# Designing a minibinder against a HIRAN domain-containing protein

The target, from a HIRAN domain-containing protein of Sphingobacteriaceae: MGGGGGKKYSRVHKPYTSPLREEPQVKTGSLFNEDDDCAKINFIDILQNVNSQEISSIHIGEILRVILSNSNRGTTVTVVNNEGNICGYLISPEAIKLIECLQKKVQYCAKVLRILDRTITVQIFKRN

The starting binder, 86 residues long: DKYKKAKNGIIFIRPYTMKKGKKYYIINVQNDDLSDEYNMYAISPDKDVTVSDDGKYRVYTVKEKYATWTIYVDKDGNFKVKMKKN

Modelled complex:
Amino acid sequence: MGGGGGKKYSRVHKPYTSPLREEPQVKTGSLFNEDDDCAKINFIDILQNVNSQEISSIHIGEILRVILSNSNRGTTVTVVNNEGNICGYLISPEAIKLIECLQKKVQYCAKVLRILDRTITVQIFKRN
Amino acid sequence: DKYKKAKNGIIFIRPYTMKKGKKYYIINVQNDDLSDEYNMYAISPDKDVTVSDDGKYRVYTVKEKYATWTIYVDKDGNFKVKMKKN
């Protein structure tokens, strides 16, 4: 996503702890293979816009599901519990990598690592 | 990690380019004074986002299936949002 259009954006304190955008390294005769990246996706993120009605039902160690949803806000990477209720969203640079993999039907889990002052930290990894 | 606190809420809008050149905007707009329906949190393909500048604001127009959003951001990061249902 980076490197395209205008660069004048508001900055929050520090954007989520995701790495800054890097340009792919171009090698003579080499192409990037995004299919290899789906199995390697493993990162820690913070759920955004957590549903306050669901926060009390979420506990450490719980395995949530990651889905791709479409809404009036566009494409969202949505984290849901086993009943399909929305727990929160992933809106970070790492989550962009999930979009294409979720479209290819690769399944991902979000394991709850920490809950602190309404901040829910999850580990995202491929479901086997 | 935290988004920048603007005078009227939280705003973060950034483009990202994937390895194959596909481009997305990460959009997180949370207003302090408006109902939740005026908050926007999405990963939008570049083709659905138009960026312009009217002299005072950087202006993001985001065309979604059920609504068109216009987000105005000044040089200090203060913002205002207009949403029109389709």

The target site has a largely hydrophobic patch, formed by loop residue I91 and helical residues P93, A95, I96 and I99, with K97 and E100 alongside. It also takes in Q48, N49, Y89 and a polar stretch from N70 to T75 that includes the positively charged R73. Every structure here is modelled, and every statement about binding is a prediction from the modelled interface, not a measurement.

1. The first candidate carries E64Y, in the binder's fifth strand. The starting design cannot be placed reliably on the target, so the glutamate has no assignable partners. The change is predicted to boost binding greatly, and this candidate becomes the working design. Y64 lies against the target's R73 and G74. The gain may come from adding this contact or from removing the glutamate's charge.

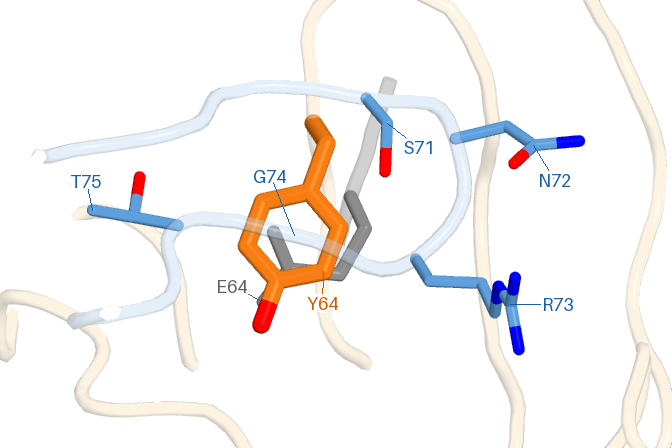
E64Y near target residues S71 to T75, with the old side chain gray, the new one orange and the target's residues blue. In every panel, a dashed line is a polar contact in that particular model; the discussion ignores those that don't recur across predictions.

2. D36I replaces a loop aspartate that forms a salt bridge and a backbone hydrogen bond with the target's R73. Predicted binding is sharply diminished, and the binder no longer settles into a definite position. Isoleucine cannot pair with arginine's positive charge, which probably accounts for the loss.

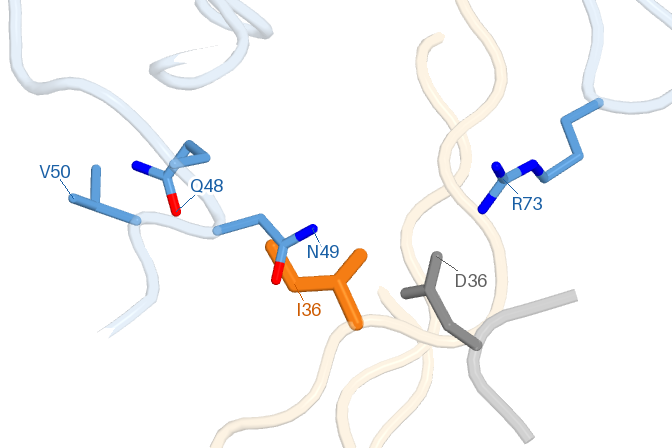
D36I with target residues Q48, N49 and R73.

3. In the second strand, I26R alters a residue nestled against the target's I91, S92, P93 and I96. This is predicted to diminish binding greatly. No dependable arrangement of the complex emerges, likely because a long, charged side chain is costly to bury in a mostly nonpolar patch.

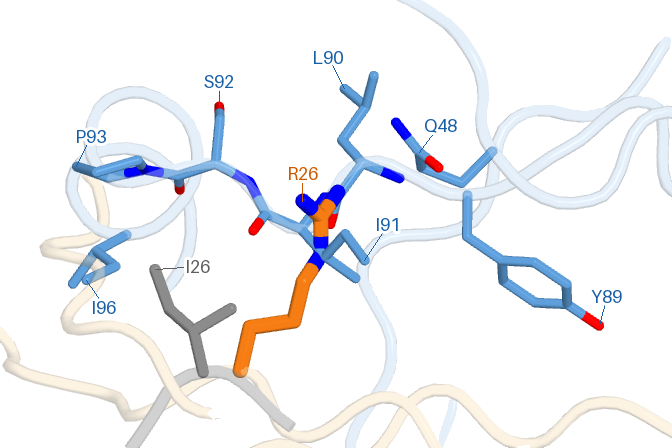
I26R with target residues I91, S92, P93 and I96.

4. D36N swaps the aspartate paired with the target's R73 for an amide of similar shape. The model predicts much diminished binding. The binder shifts, and N36 keeps the backbone hydrogen bond to R73 but makes no salt bridge. Taken with D36I, this suggests that the negative charge itself matters, and D36 stays.

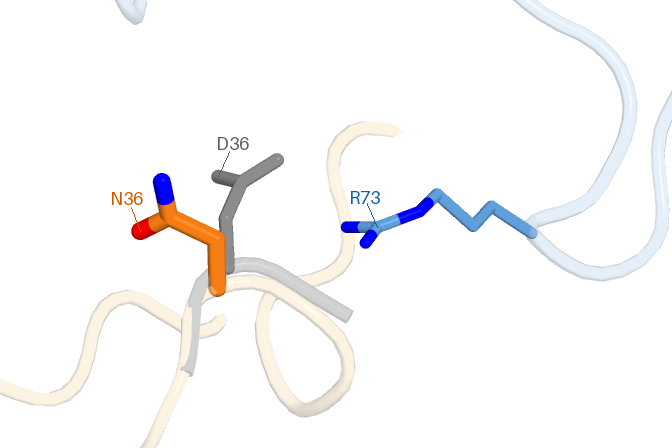
D36N beside target residue R73.

5. The next candidate has M18R, at a first-strand methionine that rests on the target's I96 and K97. Binding is predicted to diminish steeply, and the binder's placement becomes uncertain. Methionine can cover both I96 and the hydrocarbon stem of K97, whereas arginine may bring like charges together.

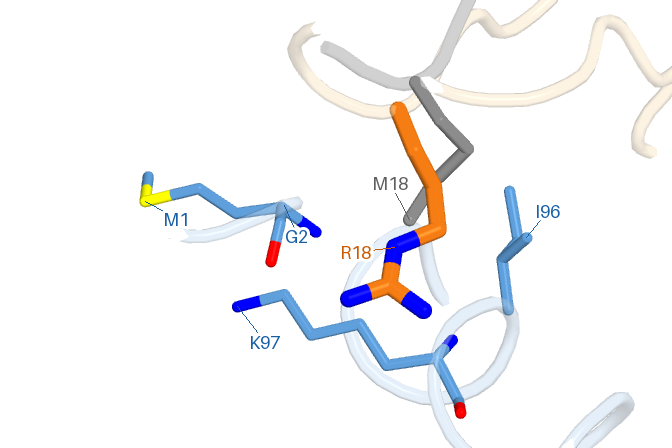
M18R with target residues I96 and K97.

6. Y41H changes a third-strand tyrosine that hydrogen bonds to the target's N49 and touches N49, Y89 and I91. It is predicted to boost binding and joins E64Y in the working design. In the adjusted complex, H41 still meets N49 and Y89, but lacks the hydrogen bond and the I91 contact. These losses do not explain the gain, though a smaller ring may let the binder seat better.

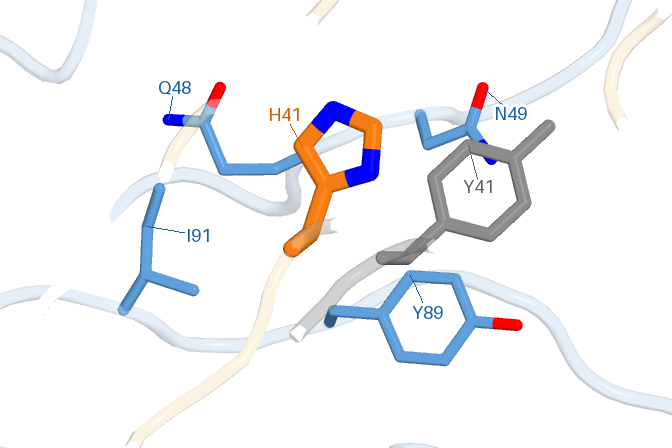
Y41H among target residues Q48, N49, Y89 and I91.

7. Further along that strand, S44M lengthens a serine that has no consistent target partner. The prediction is for greatly diminished binding. M44 reaches the target's G74, but the binder moves: its Y64 trades R73 for S71, its K22 stops resting on E100, and its I43 leaves I91. The added bulk seems to gain a local contact at the expense of more useful ones.

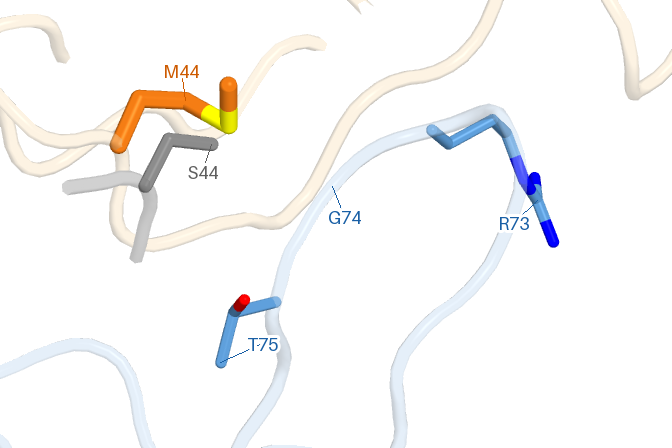
S44M near target residues R73, G74 and T75.

8. Y16L puts leucine in place of a first-strand tyrosine lying on the target's P93 and I96. This candidate is predicted to diminish binding. L16 touches the same pair, and a shift brings binder residues N28, Q30 and H41 into new interactions with the target's N49. However, the binder's K20 loses its salt bridge to E34 and its Y24 parts from I99. Tyrosine may hold the sheet in a better overall position.

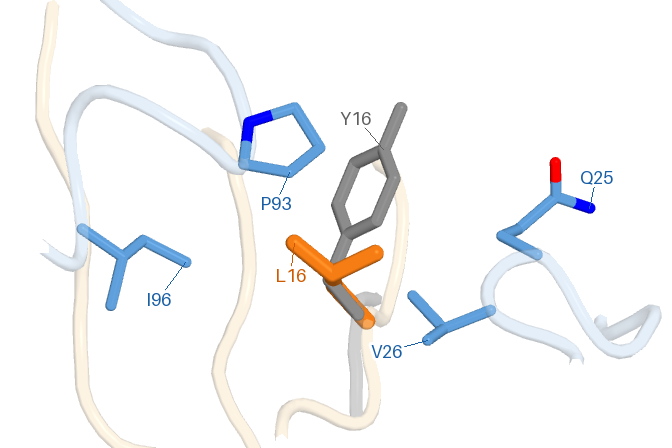
Y16L with target residues Q25, V26, P93 and I96.

9. Y16F keeps the ring that meets the target's P93 and I96, removing only its hydroxyl. Predicted binding is diminished here too, so Y16 remains. Both contacts persist, while the binder moves and its K19 picks up the target's L31. The two substitutions point to a role for the hydroxyl, although the contacts do not reveal one.

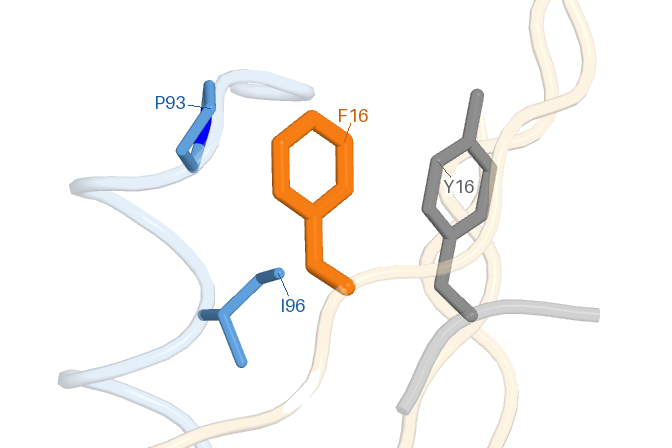
Y16F beside target residues P93 and I96.

10. In the third strand, M40H replaces a methionine that leans on the target's R73. The change is predicted to diminish binding substantially. H40 still touches R73, but the binder is repositioned and its K20 loses the salt bridge to E34. A flexible, nonpolar chain probably fits along arginine better than a rigid, polar ring does.

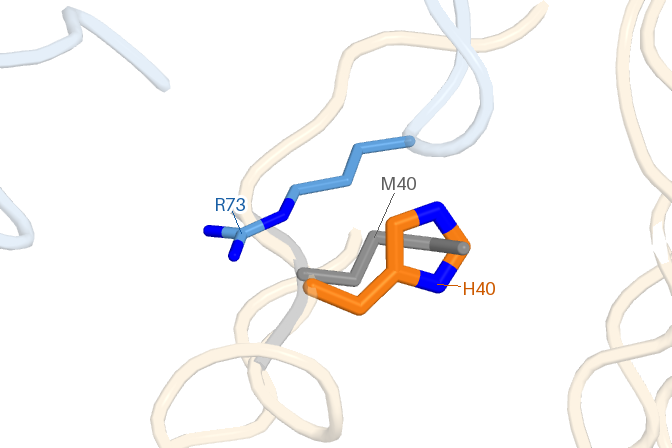
M40H beside target residue R73.

11. I43K alters a third-strand residue whose backbone hydrogen bonds to that of the target's T75, and whose side chain sits among I91, A95, I96 and I99. Binding is predicted to be severely diminished. The model finds no convincing placement, presumably because lysine's charge has no partner in this hydrophobic pocket.

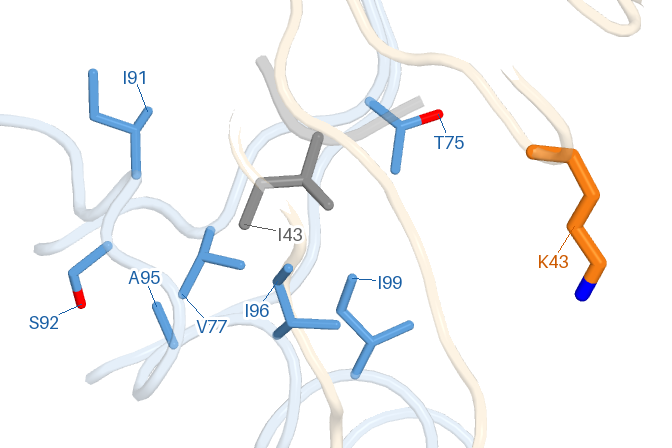
I43K with target residues T75, I91, A95, I96 and I99.

12. I26Y introduces an aromatic ring where isoleucine meets the target's I91, S92, P93 and I96. The result is greatly diminished predicted binding, with no well-defined complex. Since both tyrosine and arginine fare badly, this position appears to need a compact side chain as well as a nonpolar one.

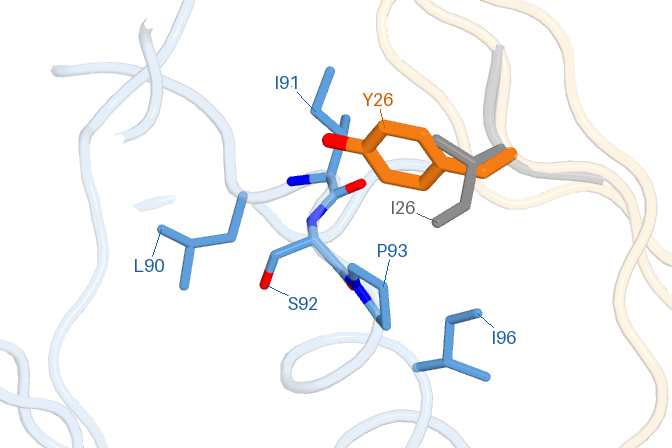
I26Y with target residues I91, S92, P93 and I96.

13. Y64A trims the tyrosine lying against the target's R73 and G74 to a methyl group. This is predicted to boost binding greatly, and the working design now carries A64 with H41. A64 touches the target's N72, and the binder shifts so that its K65 meets N70 and S71, forming a backbone-to-backbone hydrogen bond with S71. The binder's K20 gives up its salt bridge to E34. A small residue plausibly lets the two backbones approach, and the earlier gain from tyrosine may have owed more to removing glutamate than to adding a ring.

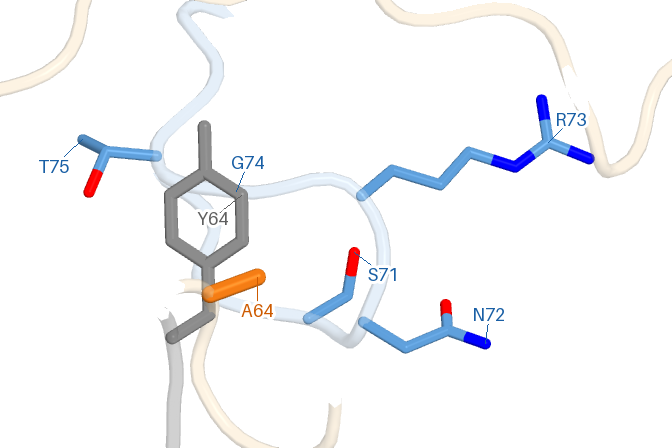
Y64A near target residues S71 to T75.

14. Y3F removes the hydroxyl from a loop tyrosine that contacts the target's I91. The model predicts strongly diminished binding. F3 has no lasting target contact, and the binder moves, bringing its R58 to L20 and its Y66 to S71 and N72. The hydroxyl may help orient the ring, although no hydrogen bond from it to the target is seen.

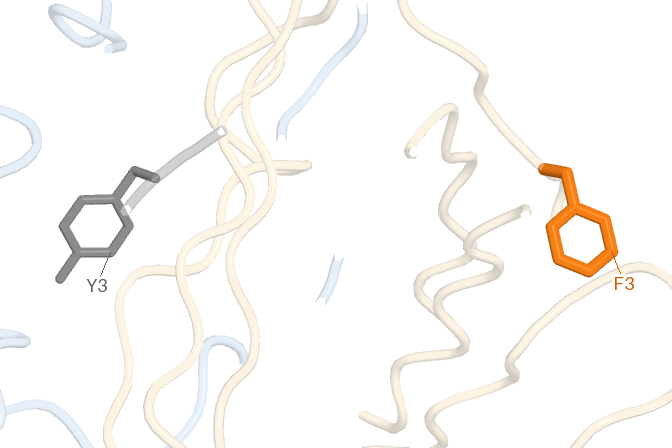
Y3F, with no target residue close enough to be drawn.

15. N39L changes a loop asparagine that only grazes the target's N49 and R73. It is predicted to diminish binding markedly. L39 gains a backbone hydrogen bond to R73, but in the shifted complex the binder's D36 loses a hydrogen bond to N49. Asparagine may help shape the loop that presents D36.

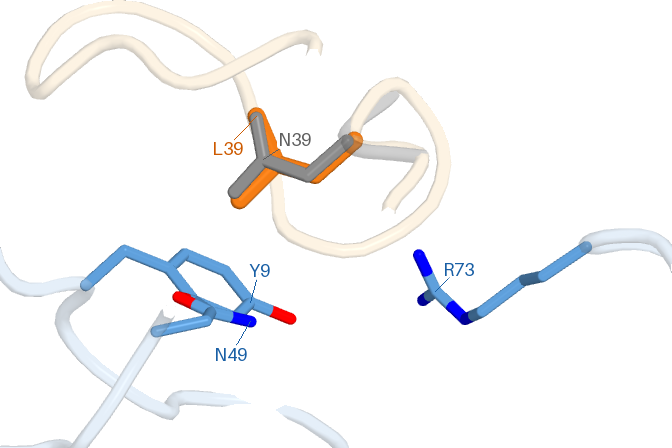
N39L with target residues Y9, N49 and R73.

16. Q30V shortens a second-strand glutamine in slight contact with the target's N49. Predicted binding diminishes by a wide margin. The binder shifts, and V30 finds no regular partner. Losing so light a contact does not explain so large an effect.

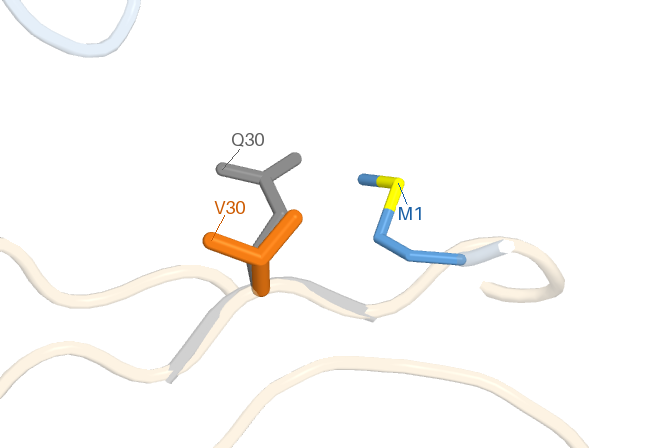
Q30V with target residue M1.

The best design overall is candidate 13, which differs from the start by Y41H/E64A and is predicted to bind far better.

Its sequence: DKYKKAKNGIIFIRPYTMKKGKKYYIINVQNDDLSDEYNMHAISPDKDVTVSDDGKYRVYTVKAKYATWTIYVDKDGNFKVKMKKN

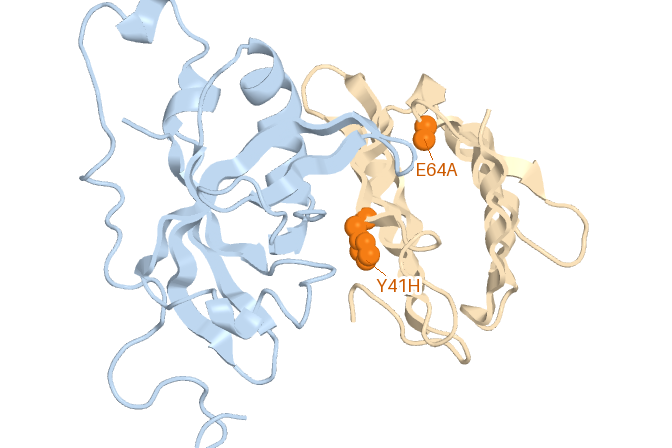
The whole final complex, with the target pale blue, the binder pale orange and the changed side chains H41 and A64 as orange spheres.

The predictions favor a binder that covers the target's hydrophobic patch around I91, P93, I96 and I99 with closely fitting side chains. Binder positions 26 and 43 suit isoleucine, 18 suits methionine, and 16 prefers tyrosine to leucine or phenylalanine. The binder's Y24 extends this surface and its K22 pairs with the target's E100, though neither is varied here.

On the polar side, the predictions favor a negative charge at binder position 36 and methionine at 40, both facing the target's R73. Histidine is preferred to tyrosine at 41, beside the target's N49 and Y89. Alanine does best of the residues tried at 64, where it appears to let the binder's K65 pair its backbone with the target's S71.

The changes to avoid are positive charges at binder positions 18, 26 and 43, extra bulk at 26 or 44, and loss of the charge at 36. The predictions also favor keeping the binder's Y3, Q30 and N39: their contacts with the target are sparse, yet the less polar replacement tried at each greatly diminishes predicted binding.